A phenylalanine on a helix near the target's N-terminus lies amid the binding site, touched by all three helices of a 93-residue minibinder. The target is a bacterial HTH arsR-type domain-containing protein.

Target sequence: MTSPAVEALAETFRILGDPTRVRIIDVLASGELCVCDIAELVGMSESAVSHQLRLLRGMRLVRPRRSGRQVYYTLDDQHIIALFRQGLRHVLEERAGTRR

Starting binder: GPETGARALMALVAVTAHQFARAVRSLPPEDARELIRAGSKGWAESRENMRKIFVEWVEEHGLSPEYVEELDELLRAVDEMLRSLLEEVDESS

Backbone model:
């Protein structure tokens, strides 16, 4: 059986239809926000929002900016644009050993 | 803006699928098959609802219907990726 991290990744496919991540991306599309503002807007706890942002940051879809004691998040425009310039289908098909 | 949001939603799908494929390729064949089965089930269960949410997003923000066409191409690419992964694992065992 696979590791817990791999099983969590398989579960992520199941929850892509979950509005939680869509709502977080929606509010960040309007501008840069701190965790507390995101939590208020989407109706989640700050810890739940922080967990989702960590996942999105690992995918490089969001980037943090520290300002004093606050951490602000925004969509990672450069990386998102780069993915589109490469073609999203090409990103899916890029894998070790398939290009020789 | 809302265009960047639409692109971020599509990128979420693409990056998730890419990381899934990497995980599959890191496993022995029997474990890889189990992971593909679980992931394919999760994809089948969520795919149409995610599309519905995205279409509503496009309409709500007055975005071009070309964004829905791009999403549909991406959804088909994920379908094909999952099929190809299973073939790849079967050929390697």
């Amino acid at each position: 059986m696979t590791s817990p991290a791999v099983e969590a990744l398989a579960e992520t496919f199941r929850i892509l239809g979950d509005p939680t991540r869509v709502r977080i991306i929606d509010v960040l599309a309007s501008g840069e926000l701190c965790v507390c503002d995101i939590a208020e807007l989407v109706g989640m706890s700050e810890s739940a929002v922080s967990h989702q942002l960590r996942l999105l940051r690992g995918m490089r879809l969001v980037r943090p900016r520290r300002s004093g004691r606050q951490v602000y998040y925004t969509l990672d425009d450069q990386h998102i644009i780069a993915l589109f310039r490469q073609g999203l289908r090409h990103v899916l098909e890029e894998r070790a050993g398939t290009r020789r | 803006g809302p265009e960047t949001g639409a692109r971020a939603l599509m990128a979420l799908v693409a990056v998730t699928a890419h990381q899934f494929a990497r995980a599959v390729r890191s496993l022995p064949p029997e474990d890889a098959r189990e992971l593909i089965r679980a992931g394919s089930k999760g994809w089948a269960e969520s795919r149409e609802n995610m599309r519905k949410i995205f279409v509503e997003w496009v309409e709500e923000h007055g975005l071009s219907p070309e964004y829905v066409e791009e999403l549909d191409e991406l959804l088909r690419a994920v379908d094909e990726m999952l099929r190809s992964l299973l073939e790849e694992v079967d050929e390697s065992s």

All structures and binding effects here are computed, not measured. Substitutions are always in the binder, and each mutant is built on and compared with the reference, the best design so far.

## Mutant 1

Is the predicted effect of R7S on affinity positive, negative, or null?

Result: Negative. In binder helix 1, R7 rests against target F84, and the serine mutant has no reliable pose. Serine may be too short to cover that ring.

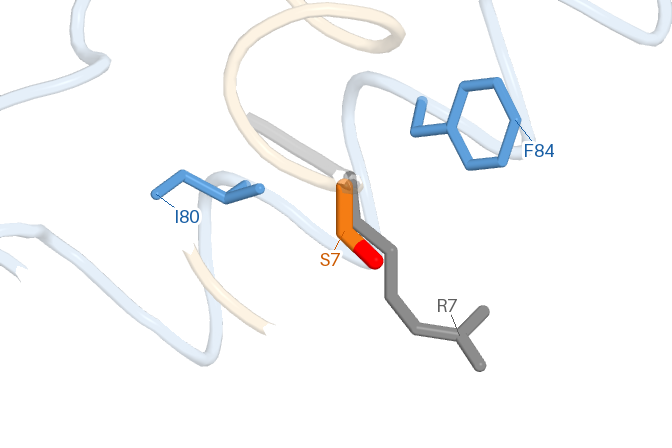
R7S beside target I80 and F84, with the old side chain gray, the new one orange and target residues blue. Only one of the repeated predictions is pictured each time, with dashes for its possible hydrogen bonds; the text goes by what most predictions agree on, which may be fewer bonds.

## Mutant 2

Does T4I + M10L damage the interface?

Result: No, it likely benefits binding. In helix 1, I4 keeps threonine's contact with target L75 and adds D77 and I80, while L10 still meets target F84. Binder M81 also gains target L92. Isoleucine plausibly suits this largely nonpolar patch, though neither substitution is tested alone. Both enter the reference.

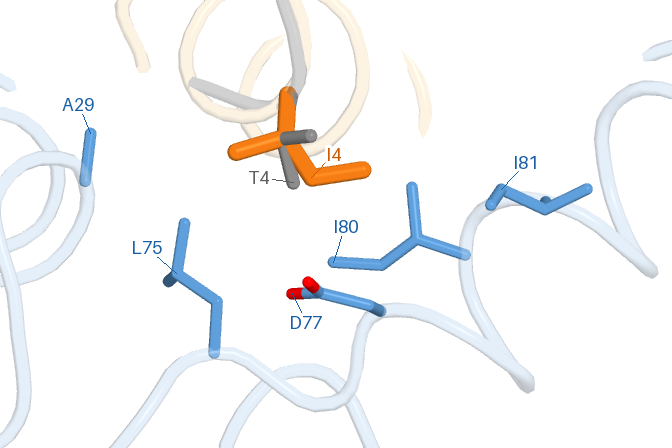
T4I among target L75, D77, I80 and I81.

## Mutant 3

How does predicted affinity change with A14Q + L35R?

Result: It falls sharply. Binder A14 in helix 1 sits against target L88, and L35 in helix 2 against target V6 and A10. The mutant cannot be placed with confidence; longer, polar side chains may fit poorly at either hydrophobic spot.

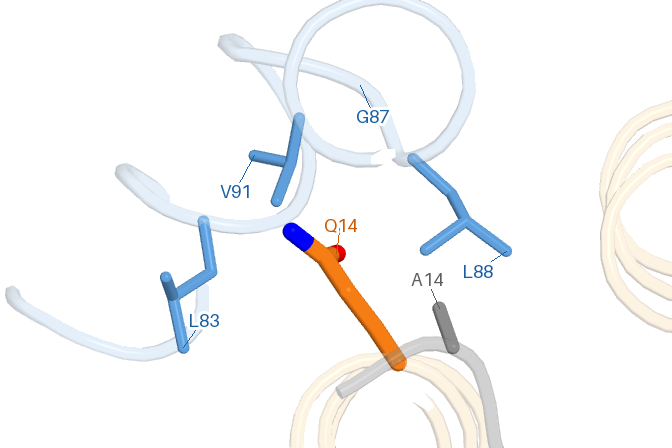
A14Q near target L83, G87, L88 and V91.

## Mutant 4

Does binding survive A11Y + L74F intact?

Result: No, it is predicted to weaken greatly. Binder A11 in helix 1 only grazes target L61, L83 and L88, while L74 in helix 3 leans on that same L88. The rings may crowd this region, but no dependable pose confirms it.

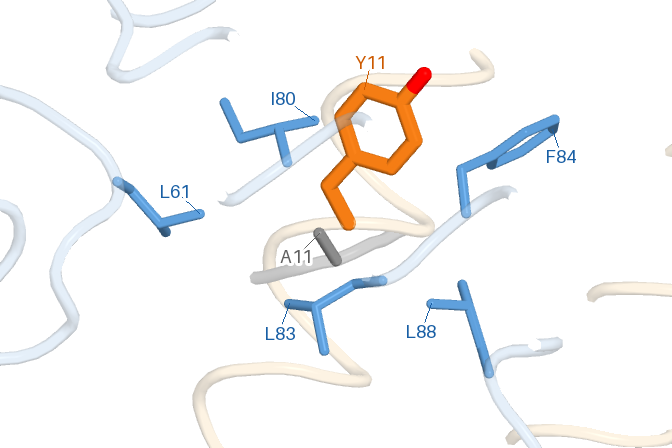
A11Y facing target L61, L83, F84 and L88.

## Mutant 5

What happens to affinity when G42E is introduced?

Result: Predicted affinity holds steady. In helix 2, glycine skims target F13 and R14, whereas glutamate lies against target A10 and R14. Despite the nearby positive charge and new contacts elsewhere with target M1 and V6, the reference stays.

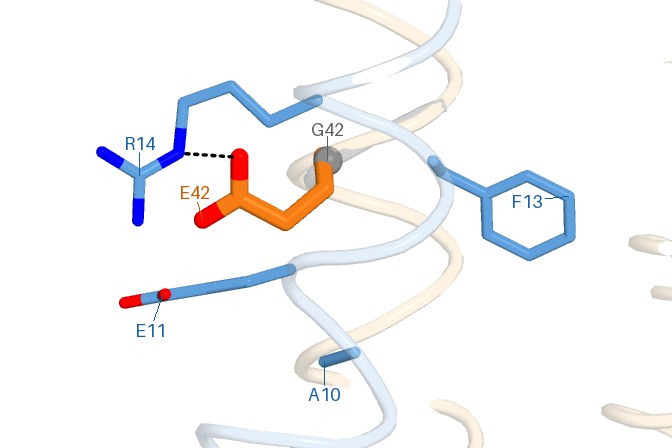
G42E beside target A10, F13 and R14.

## Mutant 6

Is the predicted effect of G1V + L74W positive, negative, or null?

Result: Strongly negative. The binder's first residue keeps its backbone hydrogen bond to target A29. W74 reaches beyond target L88 to R89 and L92, but binder I4, A8 and A17 lose target L75, I25 and L92, respectively. The bulky ring may push helix 1 out of place, although G1V could contribute.

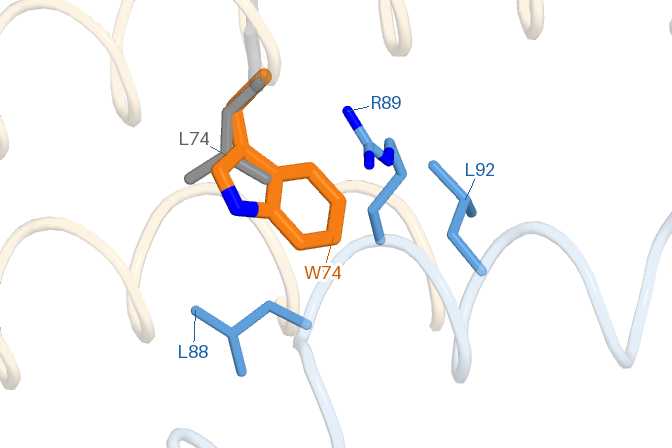
L74W against target L88, R89 and L92.

## Mutant 7

Does A77Y damage the interface?

Result: Yes, binding likely suffers. In helix 3, alanine lightly brushes target R89 and L92; tyrosine presses on both and on E93. Binder A17 and M81 lose target L92, and binder I4 loses target L75, suggesting that the ring displaces more useful packing.

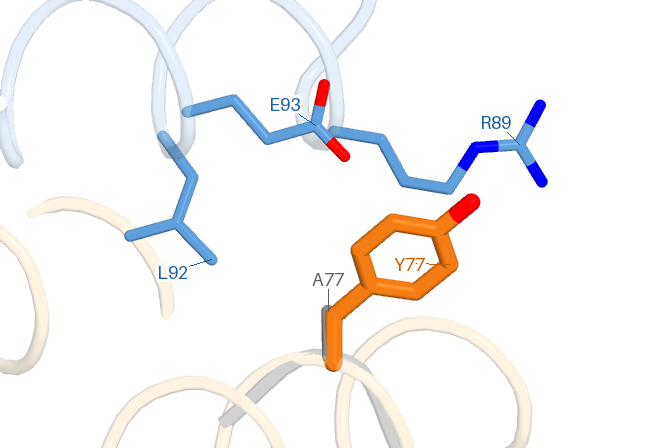
A77Y beside target R89, L92 and E93.

## Mutant 8

How does predicted affinity change with R7E + D31E?

Result: It holds steady, and neither substitution is kept. E7 covers target F84 as arginine does, and position 31 in helix 2 stays marginal, near target M1. Taken with R7S, this suggests that length matters more than charge at position 7.

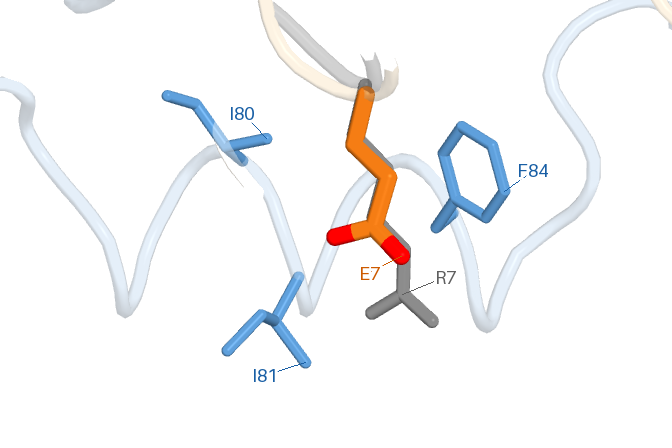
R7E near target I80, I81 and F84.

## Mutant 9

Does binding survive L35F intact?

Result: Yes, it is predicted to. Phenylalanine meets target V6 and A10 just as leucine does, apparently an equivalent hydrophobic cover. The reference keeps leucine.

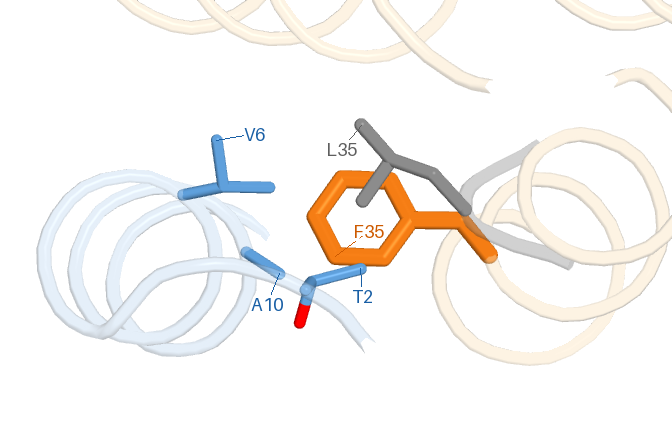
L35F beside target T2, V6 and A10.

## Mutant 10

What happens to affinity when L35W + S46Y is introduced?

Result: Predicted affinity falls. W35 keeps target V6 but trades A10 for L9. Further along helix 2, Y46 lies on target R14 and G17, giving up serine's hydrogen bond to the target F13 backbone. Binder A17 also loses target L92. The missing bond is a plausible cost, but either substitution could be responsible.

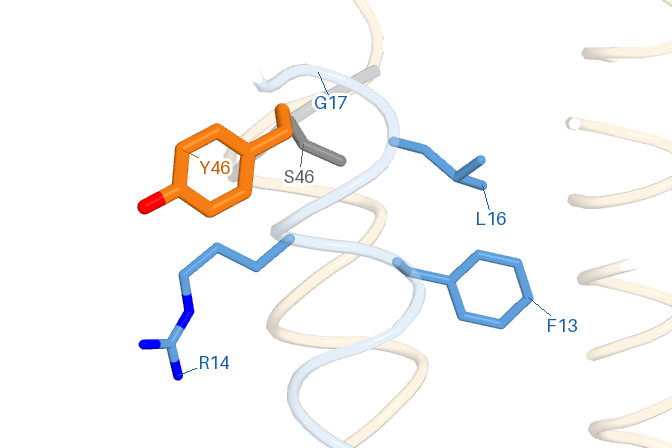
S46Y among target F13, R14, L16 and G17.

## Mutant 11

Is the predicted effect of L74Y + V78G positive, negative, or null?

Result: Strongly negative. In the reference, these helix 3 residues contact target L88 and F13, respectively; the mutant yields no trustworthy pose. Tyrosine may be too bulky, while glycine removes a nonpolar side chain and may loosen the helix.

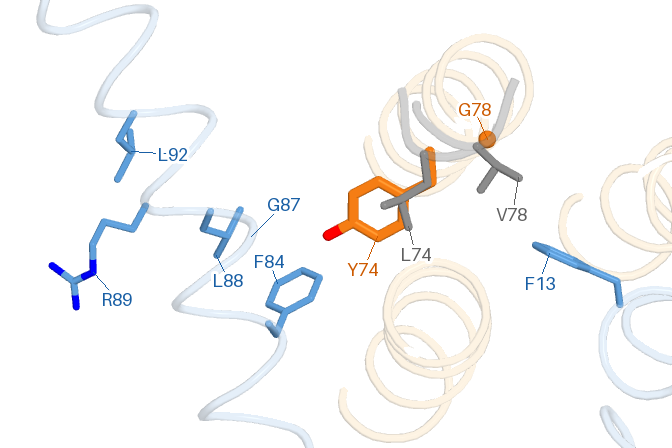
L74Y + V78G near target F13, L88 and L92.

## Mutant 12

Does T16Y + M50Y damage the interface?

Result: No, binding likely holds. In helix 1, Y16 keeps target T12 and L16, loses F13, and adds M59 and a hydrogen bond to R21. Y50 in helix 2 still meets target L16, while binder I4 loses target L75. Gains and losses may cancel, and the reference is unchanged.

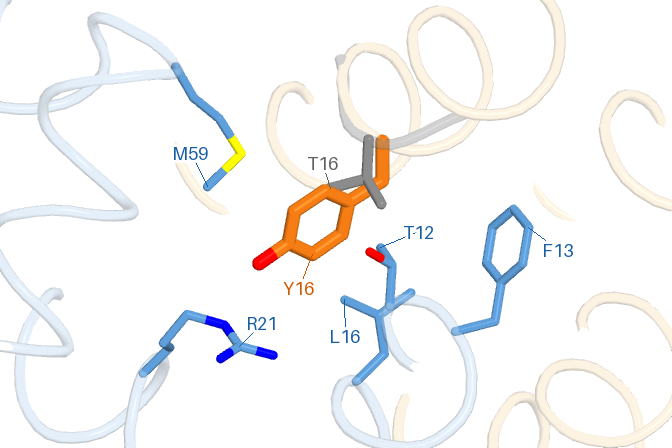
T16Y among target T12, F13, L16, R21 and M59.

## Mutant 13

How does predicted affinity change with G39A?

Result: It holds steady. The added methyl in helix 2 firms up a faint contact with target F13. Binder Q19 and A23 gain target L9 and V6, while binder L35 loses target A10. The trade appears even, and glycine stays.

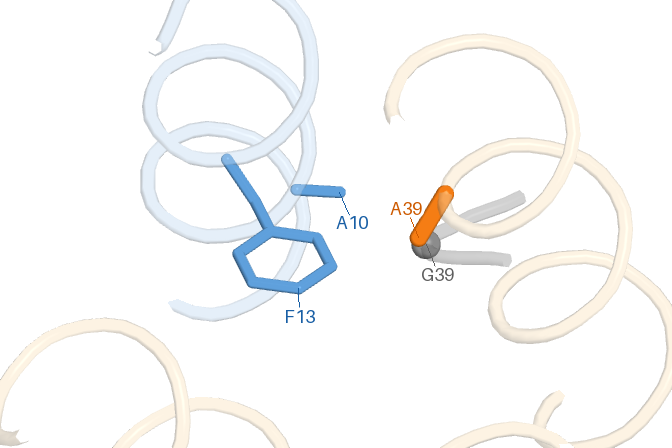
G39A beside target A10 and F13.

## Mutant 14

Does binding survive G5Y intact?

Result: No, it is expected to weaken severely. G5 in helix 1 sits just within reach of target I25, A29 and L75. The mutant's pose is uncertain, but there is probably too little room for a ring.

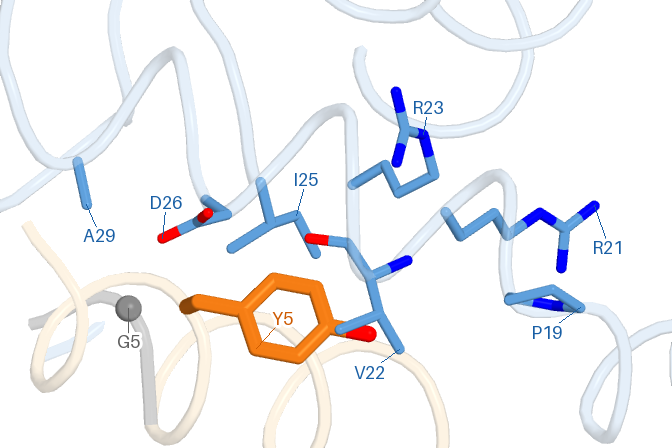
G5Y laid onto the reference pose, near target V22, I25, D26 and A29.

## Mutant 15

What happens to affinity when L9I + L12M is introduced?

Result: Predicted affinity rises greatly. Both helix 1 positions keep their partners: target V22 and I25 for I9, and target L16, R21, M59 and L61 for M12. Binder W43 loses target L16. These contacts do not explain the gain, though a closer fit of shape might. The pair joins the reference.

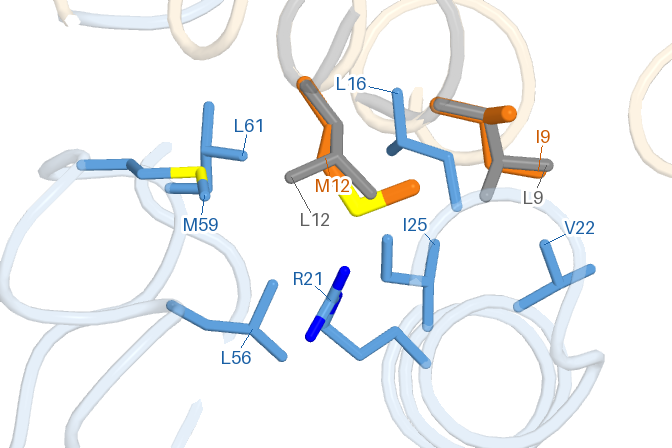
L9I + L12M against target L16, R21, V22, I25, M59 and L61.

## Mutant 16

Is the predicted effect of M12I positive, negative, or null?

Result: Negative. Isoleucine keeps target M59 and L61 and adds L56, but loses L16 and R21. Target L16 also exchanges binder T16 for W43. Methionine's flexible, unbranched chain seems to span this pocket better, and it stays.

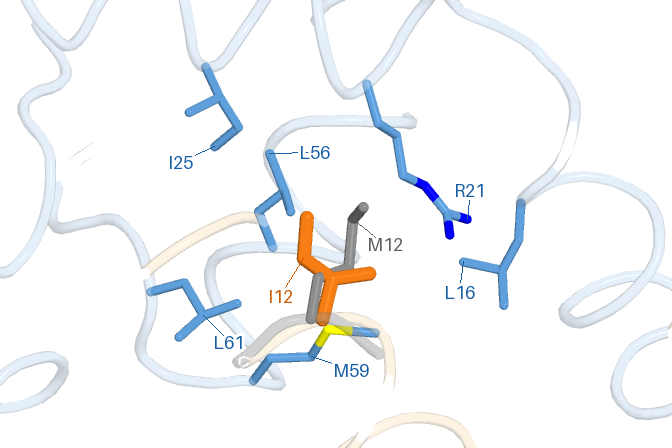
M12I among target L16, R21, L56, M59 and L61.

## Mutant 17

Does G1S + R33E damage the interface?

Result: Yes, binding likely suffers. S1 retains the backbone hydrogen bond to target A29, and position 33 in helix 2 has no lasting target contact either way. Binder H18 gains target R95, while binder W57 loses target V22. The contacts leave the cause unclear.

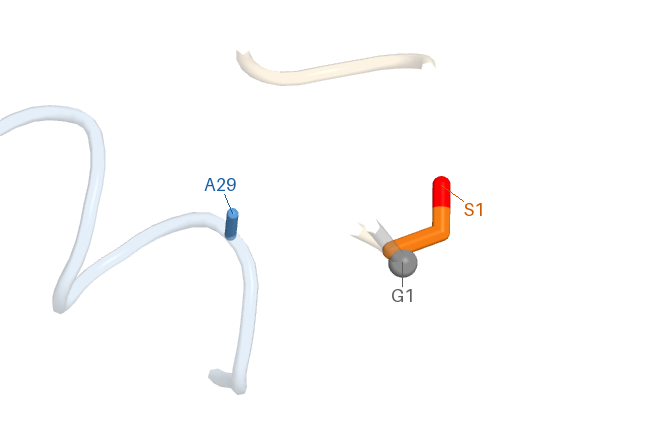
G1S beside target A29.

## Mutant 18

How does predicted affinity change with W57F?

Result: It rises. In helix 2, tryptophan touches target V22 and D26, whereas phenylalanine touches only D26. The smaller ring may settle more easily at this edge, though the contacts alone do not show why. W57F is carried forward.

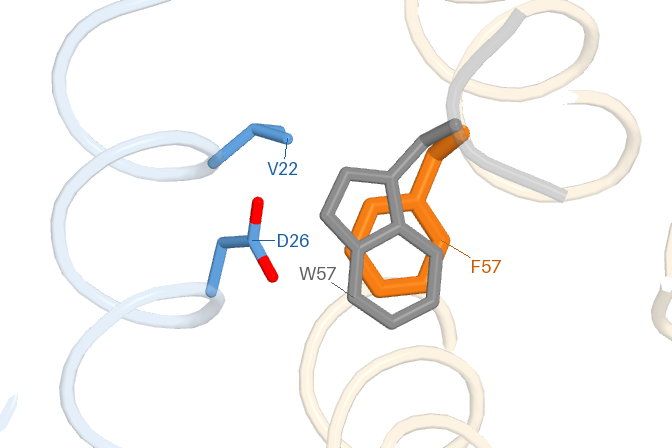
W57F beside target V22 and D26.

## What the target wants

The best design carries T4I + L9I + M10L + L12M + W57F. It is predicted to bind far better than the start, with a confidently modelled interface.

Final binder: GPEIGARAILAMVAVTAHQFARAVRSLPPEDARELIRAGSKGWAESRENMRKIFVEFVEEHGLSPEYVEELDELLRAVDEMLRSLLEEVDESS

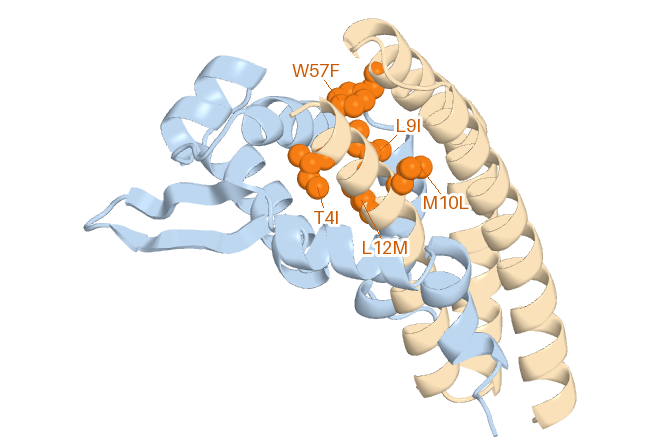
The final complex, with the target pale blue, the binder pale orange and side chains changed from the start as orange spheres.

The predictions favor a closely fitted hydrophobic face on binder helix 1. Methionine at 12 spans the target's L16, R21, M59 and L61 pocket, paired with isoleucine at 9 against target V22 and I25. Isoleucine at 4, near target I80, and leucine at 10, on target F84, are also favored as a pair. Position 7 appears to need a long side chain, of either charge.

On helix 2, the predictions favor phenylalanine over tryptophan at 57 and accept leucine or phenylalanine at 35. Target F13 remains enclosed by binder T16, A17, F20, W43, V78 and M81, with its backbone hydrogen-bonded to binder S46.

The predictions argue against tyrosine at binder positions 5 and 77. On evidence from paired substitutions only, they also favor keeping alanine at 11 and 14, serine at 46, leucine at 74 and valine at 78, and avoiding arginine or tryptophan at 35. Throughout, a side chain's fit appears to matter more than how many target residues it reaches.